# Editing a minibinder against a ribosomal protein/NADH dehydrogenase domain

A helical lysine stands out at this binding site, meeting the starting binder through a salt bridge, a hydrogen bond and contact with an aromatic ring. It belongs to the target, a eukaryotic ribosomal protein/NADH dehydrogenase domain-containing protein, and the binder is a 92-residue miniprotein. All structures and outcomes here are computed predictions, not measurements.

Target sequence: MAWRASLSRSVKEIRFLFCQSSPASAPAREFVKKNYADIKTSNPSLPFLVRECSGVEPQLWARYDMGVERCVSLGGLTEAQIDKKLEDLAKAG

Starting binder: GKKYTIDADVYSKKDGKAVLNFYRSDKHFEKPFPIDLESISDEEIKEKIKEELIKVLKEDGIKKIKILKIEVQRPKIIPLINANIELEIDDQ

A model of the two together, with the target as the first chain:
């Protein structure tokens, strides 16, 4: 959990994109539901966007300095694997 | 004027109190925002966000502000409003 406190130092914006109802997006929905408040508390200056779009495959985006962005597919991942992907994005910055 | 984009969110903290956040470059502003997140209309939330943003920018010394566009998104899974604001600032 130590990496969560440093997320706002390496990442300028986090964006989740998923479907509001599909089974493929269910782990992403649950991850955000359980973790949004804690991530915001640890990173009060970090924009943390949550976007629902019908039929979209679940995705996690990070924006870094100079407009650089990375996208990670969340399809087929568990909540724990999604947490690991967020950690990877934090460490890539 | 020079165009900027500002991200904002409105969410309930763990104590149940709603707050409005603005993210402007490397600056972050958080304000109490006593609204009912679940019942407020998109039109009303946009107007309240506009009012607060203008106050914050004026307190920061910016005198000529033109709000060009406000878009809001309300995910269903948590009581959250994400907003994206386009504005123009004259640098006179």

The lysine is target Lys40. The site spans its helical region (Arg29 to Thr41), a loop (Pro44 to Pro47) and a strand (Phe48 to Glu52). Edits always refer to binder residues. Each variant is made from, and compared with, the running best, which is initially the starting binder and is replaced only when predicted affinity is higher.

## Variant 1: Tyr11 to Trp, Pro75 to Met

Binder Tyr11, on the first strand, lies against target Tyr36 and Lys40, while loop residue Pro75 rests on target Val50 and Glu52. Predicted affinity is essentially unchanged, and neither edit is kept. Trp11 also reaches target Ala37, and Met75 retains the proline's partners. Binder Gln73 and Lys76 pick up contacts too, without evident net benefit.

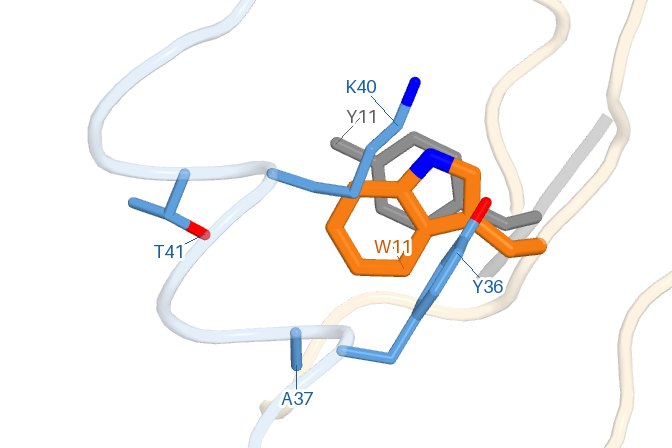
Tyr11 to Trp, with the old side chain gray, the new one orange, and target Tyr36, Ala37, Lys40 and Thr41 blue. Throughout, dashed lines are the polar contacts of just the one model drawn; only those that persist from model to model count as bonds in the text.

## Variant 2: Tyr23 to Lys, Pro75 to Lys

On the binder's second strand, Tyr23 hydrogen-bonds to target Lys40 and covers target Ser45, Leu46 and Pro47. Binder Pro75 meets target Val50 and Glu52. Predicted affinity is far lower. The binder cannot be placed reliably, so its new contacts are unknown. Positive charge near target Lys40 or Val50 may be unfavorable.

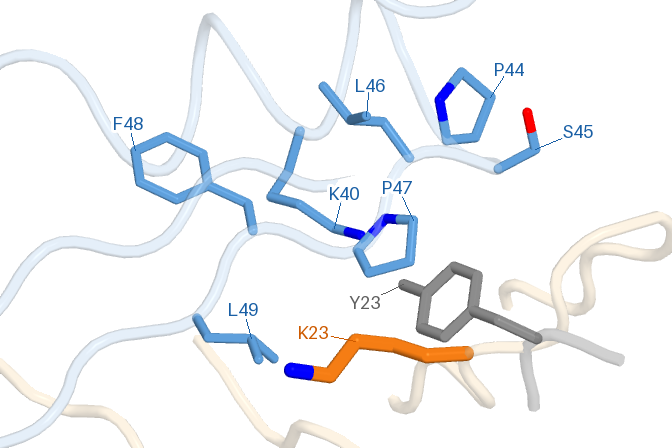
Tyr23 to Lys, with target Lys40 and Pro44 through Leu49.

## Variant 3: Asp9 to Glu

Asp9, on the binder's first strand, forms the salt bridge with target Lys40. With glutamate, predicted affinity is lower. The bridge survives and Glu9 adds a hydrogen bond to the backbone of target Phe48, so the contacts do not explain the loss. A longer, more flexible acid may cost more to hold in place.

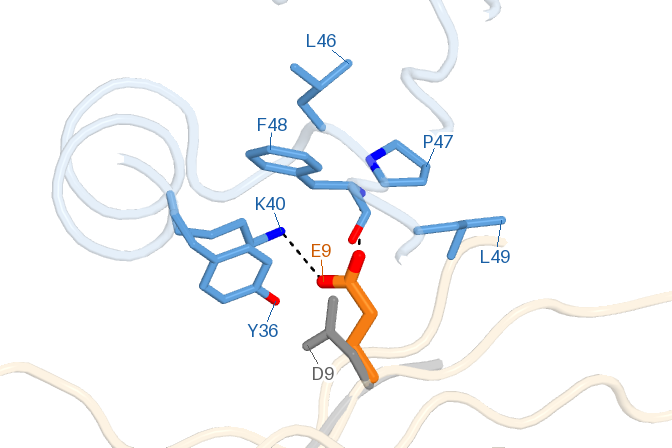
Asp9 to Glu, with target Tyr36, Lys40 and Phe48.

## Variant 4: Leu80 to Phe

Binder loop residue Leu80 nestles against target Tyr36 and Val50. The edit gives lower predicted affinity. Phe80 still touches target Tyr36 but trades Val50 for Phe48, suggesting that a flat ring fits between helix and strand less well than a branched aliphatic group.

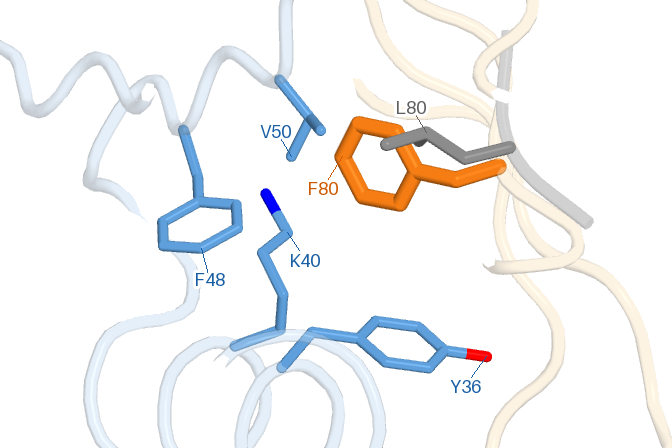
Leu80 to Phe, with target Tyr36, Lys40, Phe48 and Val50.

## Variant 5: Gln73 to Arg, Pro75 to Ile, Ile78 to Glu

Gln73, on the binder's fourth strand, grazes target Arg51. In the following loop, Pro75 contacts target Val50 and Glu52, and Ile78 contacts target Lys33 and Tyr36. Predicted affinity comes out lower. Arg73 finds no stable partner, Ile75 keeps the proline's contacts, and Glu78 loses target Tyr36. Binder Ile77 also loses its backbone hydrogen bond to target Glu52. These losses may outweigh new contacts at binder Asp7 and Asp9, though no single edit can be blamed.

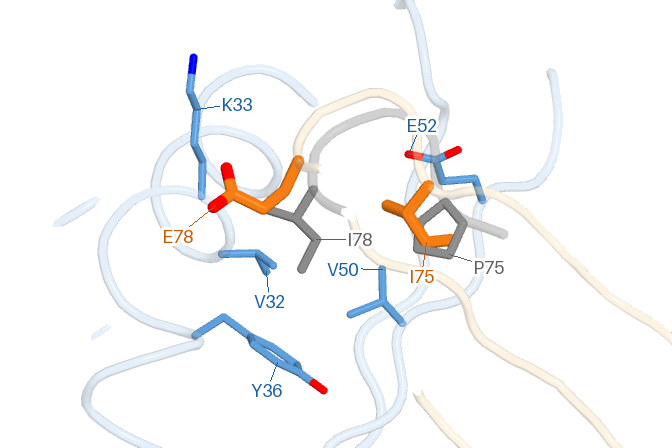
Pro75 to Ile and Ile78 to Glu, with target Val32, Lys33, Tyr36, Val50 and Glu52.

## Variant 6: Lys14 to Val

From a binder loop, Lys14 forms a salt bridge with target Asp38. Predicted affinity is lower with valine. The short, uncharged side chain only brushes target Ala37 and Thr41, which probably cannot repay the lost charge pair.

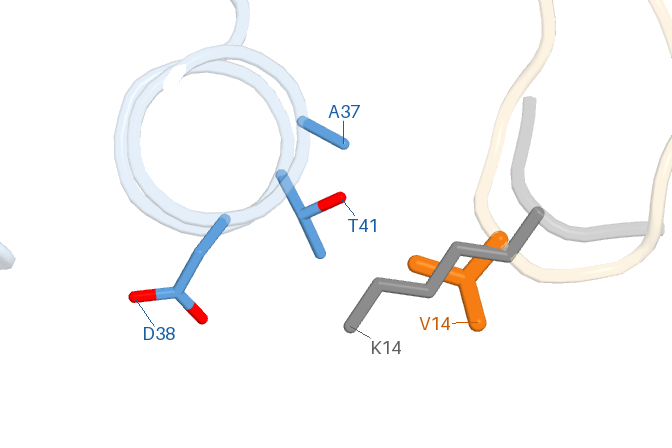
Lys14 to Val, with target Ala37, Asp38 and Thr41.

## Variant 7: Tyr11 to Trp, Ile78 to Met

Both positions face the target helix, Tyr11 at target Tyr36 and Lys40, and Ile78 at target Lys33 and Tyr36. Predicted affinity is higher, and this variant becomes the running best. Trp11 adds target Ala37, while Met78 keeps the isoleucine's partners. A broader ring and a pliable hydrophobic chain may fit more closely around target Tyr36, but their shares are not separated here.

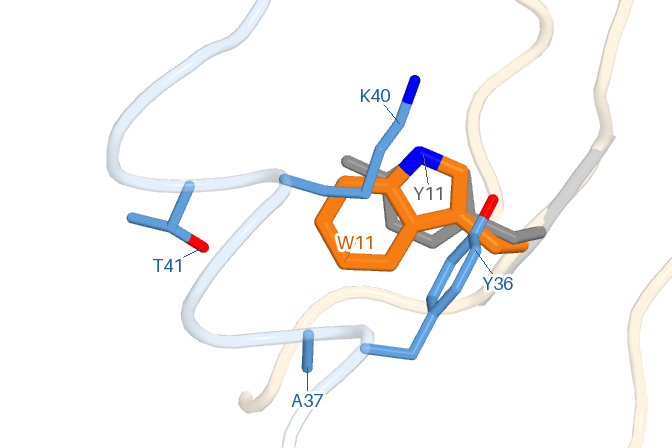
Tyr11 to Trp, with target Tyr36, Ala37, Lys40 and Thr41.

## Variant 8: Pro75 to Met

Binder Pro75 still rests on target Val50 and Glu52. Methionine yields higher predicted affinity and is carried forward. It touches the same residues, but binder Gln73 shifts from target Arg51 to hydrogen-bond with the backbone of target Glu52, and binder Asp7 meets target Leu49. Removing proline's constraint may let the loop settle along the target strand. This design differs from variant 1 only by Met78, which suggests that Met78 helps in this combination.

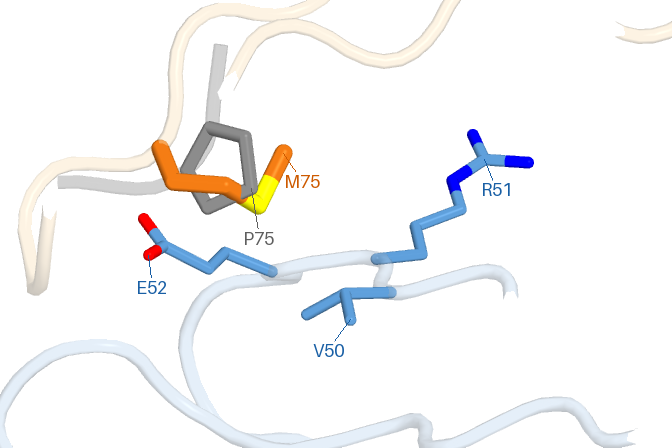
Pro75 to Met, with target Val50, Arg51 and Glu52.

## Variant 9: Asp9 to Glu, Ser25 to Lys, Gln73 to Asn

In the binder, Asp9 pairs with target Lys40, loop residue Ser25 has no lasting target contact, and Gln73 bonds to the backbone of target Glu52. Together the edits give much lower predicted affinity. Glu9 keeps its bridge and reaches target Phe48 and Leu49, while Lys25 stays unengaged. The shorter Asn73 loses the backbone bond and merely skims target Arg51. That loss and the longer acid could both contribute.

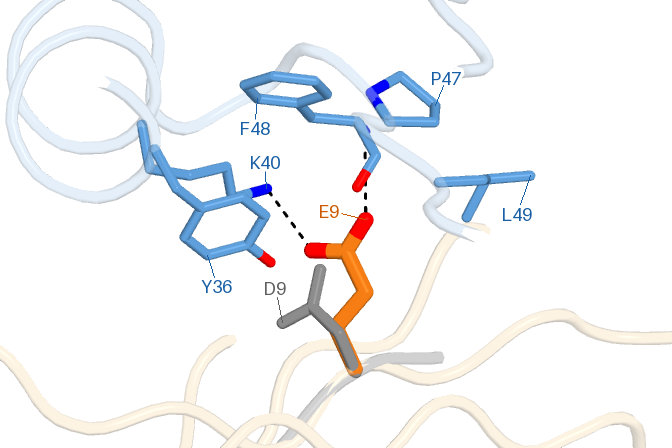
Asp9 to Glu, with target Lys40, Phe48 and Leu49.

## Variant 10: Asp9 to Glu

Binder Asp9, the partner of target Lys40, now changes alone in the running best from variant 8. Predicted affinity is far lower. Glu9 retains the bridge and hydrogen-bonds to target Tyr36. As in variant 3, an added bond accompanies a loss, so the geometry of the charge pair may matter more than extra contacts.

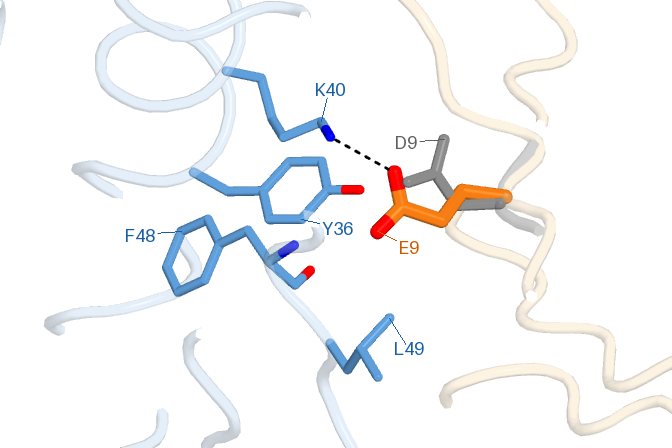
Asp9 to Glu, with target Tyr36, Lys40, Phe48 and Leu49.

## Variant 11: Trp11 to Phe, Tyr23 to Asp, Arg24 to Val

Binder Trp11 covers target Tyr36, Ala37 and Lys40. Binder Tyr23 spans target Lys40 and the target loop, while its strand neighbor Arg24 has no regular partner. The result is much lower predicted affinity. Phe11 keeps the same contacts and Val24 gains none, but Asp23 holds only target Ser45, and binder Gln73 releases target Glu52. Reduced coverage of the loop is a plausible cause, though not an isolated one.

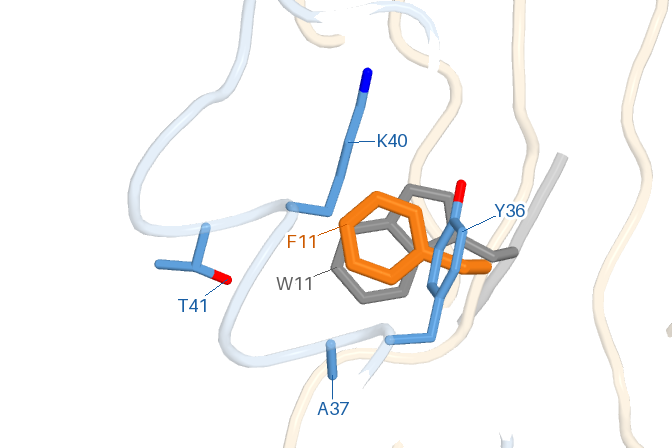
Trp11 to Phe, with target Tyr36, Ala37, Lys40 and Thr41.

## Variant 12: Tyr23 to Asn, His28 to Asn

Binder Tyr23 bonds to target Lys40 and lies along the target loop. His28, on the binder's third strand, touches target Pro44 and Ser45 and hydrogen-bonds to the Pro44 backbone. Predicted affinity is lower. Asn23 contacts target Leu49 instead, and Asn28 takes over target Ser45 through Pro47. Binder Asp9 leaves target Lys40 and, with binder Asp7, pairs with target Arg51, suggesting a slide into a less favorable position.

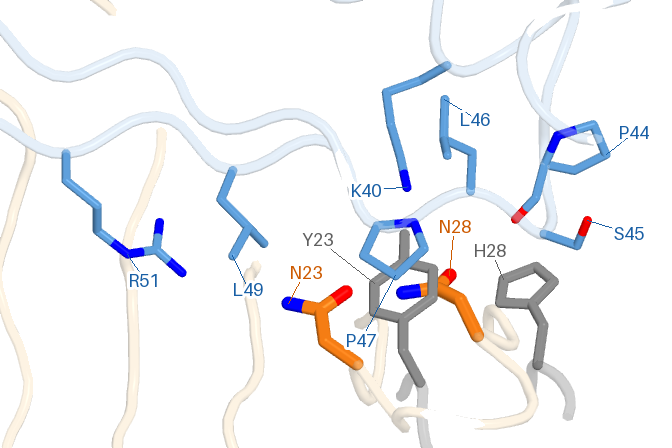
Tyr23 to Asn and His28 to Asn, with target Lys40, Pro44 through Pro47, Leu49 and Arg51.

## Variant 13: Tyr23 to Trp, Gln73 to Asp, Lys76 to Asn

Binder Tyr23 links target Lys40 and the target loop. Binder Gln73 and the backbone of loop residue Lys76 hydrogen-bond to target Glu52, with Lys76 also touching target Gln20. This variant has lower predicted affinity. Trp23 stays on the loop but loses the bond to target Lys40. Asn76 adds a bond to target Glu52, which Asp73 scarcely reaches, perhaps because it is short and like-charged. Binder Met78 also loses target Val32 and Lys33, so several losses may contribute.

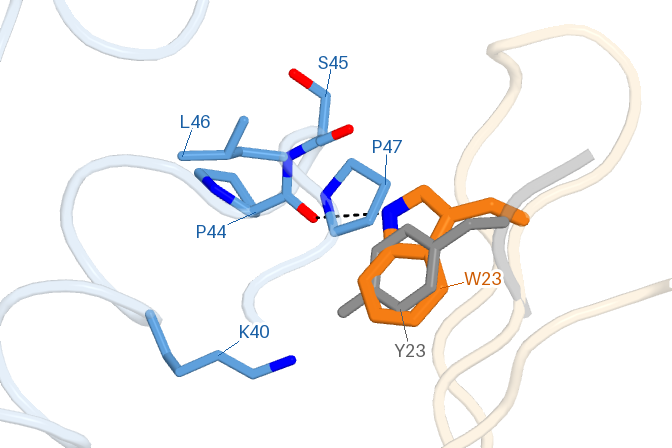
Tyr23 to Trp, with target Lys40 and Pro44 through Pro47.

## Variant 14: Met78 to Val

In the running best, Met78 stretches across target Val32, Lys33 and Tyr36. Valine leaves predicted affinity far lower. It no longer reaches target Tyr36, and binder Ile77 loses target Lys33. Isoleucine and methionine at position 78 both touch the tyrosine, so hydrophobic reach to that ring probably matters.

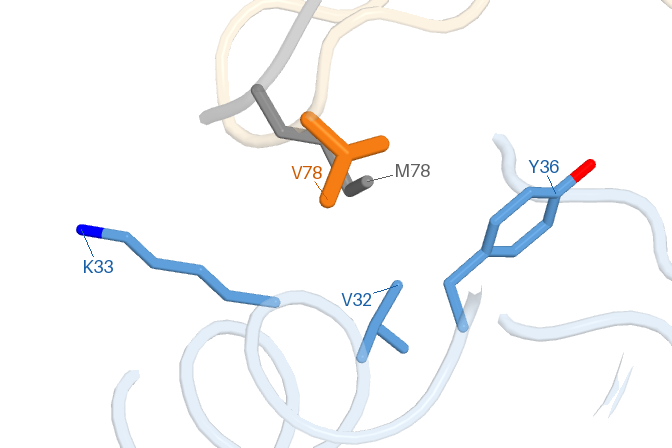
Met78 to Val, with target Val32, Lys33 and Tyr36.

## Variant 15: Asn21 to Glu, His28 to Ser, Met78 to Thr

Asn21, on the binder's second strand, lightly touches target Lys40. Binder His28 holds target Pro44 and Ser45, and Met78 lies on the target helix. Predicted affinity is much lower. Glu21 forms a salt bridge with target Lys40 as binder Asp9 loses its own, Ser28 bonds to the backbone of target Ser45, and Thr78 disengages. The new polar contacts seem only to replace old ones, leaving the lost helix packing uncompensated.

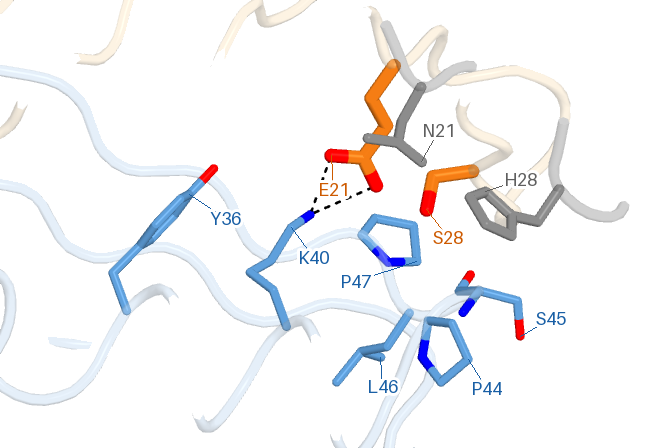
His28 to Ser and Asn21 to Glu, with target Tyr36, Lys40 and Pro44 through Pro47.

## Variant 16: Tyr23 to Asn

Binder Tyr23, which bonds to target Lys40 and covers target Ser45 through Pro47, is edited alone. Far lower predicted affinity follows. Asn23 retains only target Pro47, and binder Gln73 loses its packing against target Glu52. A small amide apparently cannot both cover the loop and reach the lysine.

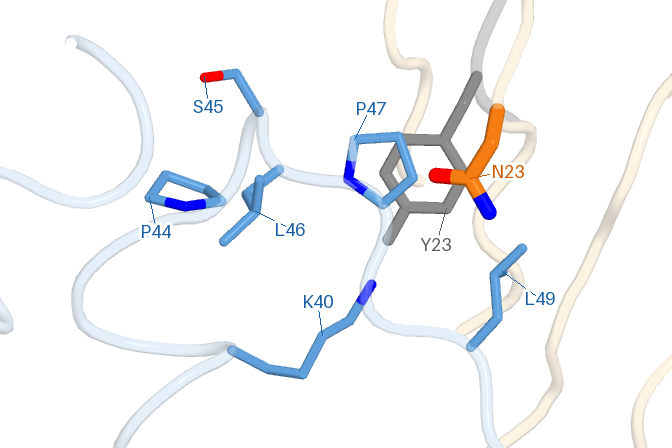
Tyr23 to Asn, with target Lys40, Pro44 through Pro47 and Leu49.

## Variant 17: Met75 to Trp

Binder Met75 sits against target Val50 and Glu52. With tryptophan, predicted affinity is much lower. The ring adds target Phe18, Gln20 and Arg51, but binder Lys76 loses its backbone bond to target Glu52, and binder Ile77 loses target Phe18 and Lys33. The bulky side chain probably gains its contacts by displacing its neighbors.

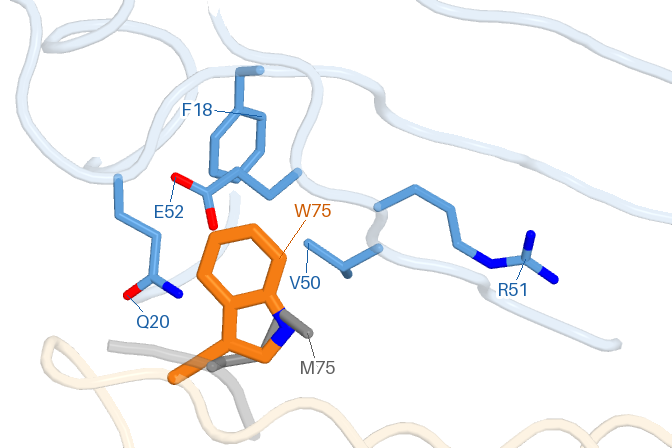
Met75 to Trp, with target Phe18, Gln20, Val50, Arg51 and Glu52.

## Variant 18: Arg24 to Leu, Glu52 to Asp, Arg74 to Lys

Neither binder Arg24 nor the binder's own Glu52, in its helix, consistently touches the target. Arg74, on the binder's fourth strand, just grazes target Glu52. Predicted affinity is higher, and all three edits enter the running best. None of the new side chains has a stable target partner, although binder Asn82 gains packing against target Val50. The contacts offer little explanation, and any effect may act through the binder's own conformation.

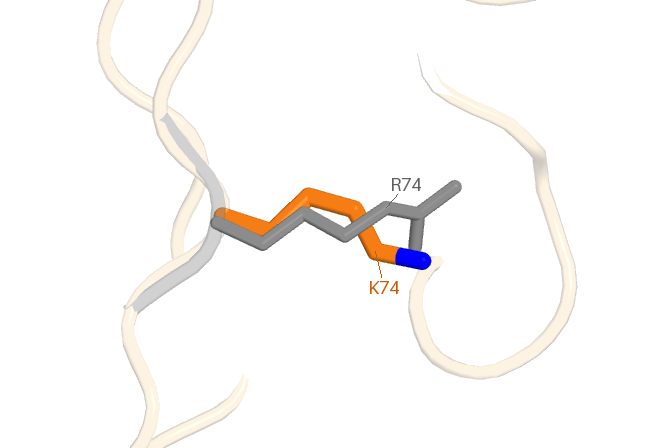
Arg74 to Lys, with no target residue near enough to be drawn.

## Variant 19: Ile77 to Lys

Binder loop residue Ile77 lies against target Phe18, Arg29 and Lys33, and its backbone bonds to target Glu52. Predicted affinity is lower. Lys77 gives up these contacts and places a positive charge near target Arg29, while binder Met78 loses target Tyr36. Repulsion and lost hydrophobic packing probably act together.

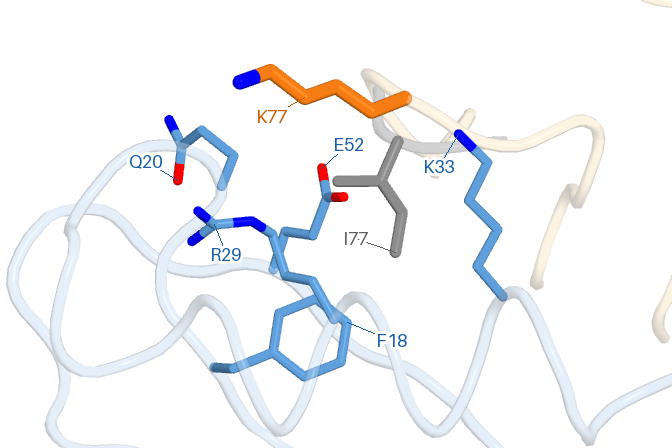
Ile77 to Lys, with target Phe18, Gln20, Arg29, Lys33 and Glu52.

## The final design

The overall best is variant 18, with a confidently modelled interface and far higher predicted affinity than the starting binder. It carries Tyr11 to Trp, Arg24 to Leu, Glu52 to Asp, Arg74 to Lys, Pro75 to Met and Ile78 to Met.

Final binder: GKKYTIDADVWSKKDGKAVLNFYLSDKHFEKPFPIDLESISDEEIKEKIKEDLIKVLKEDGIKKIKILKIEVQKMKIMPLINANIELEIDDQ

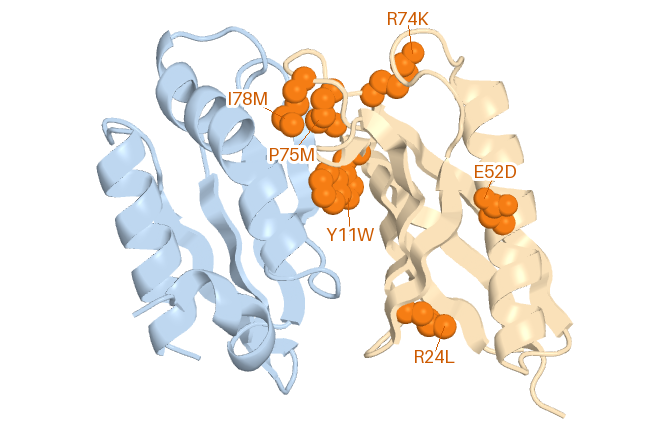
The final complex, with the target pale blue, the binder pale orange and side chains that differ from the start as orange spheres.

## What this target wants from a binder

The predictions favor well-fitted hydrophobic side chains around target Tyr36: methionine at binder position 78, leucine at 80 and an aromatic ring at 11, where tryptophan is retained but never tested alone. Toward target Phe18 and Val50, they favor isoleucine at binder position 77 and flexible methionine at 75. This loop arrangement preserves hydrogen bonds to target Glu52 from binder Gln73 and from the backbone of binder Lys76 and Ile77.

On the polar side, the predictions favor a short acid at binder position 9 for target Lys40 and a lysine at binder position 14 for target Asp38. Binder Tyr23 both reaches target Lys40 and covers the target loop, alongside binder His28, whose separate contribution is untested.

They disfavor glutamate at binder position 9, small side chains at 23 or 78, bulky rings at 75 or 80, and positive charge near target Arg29. Added contacts often accompany lower predicted affinity, so a new contact is best judged together with whatever it displaces.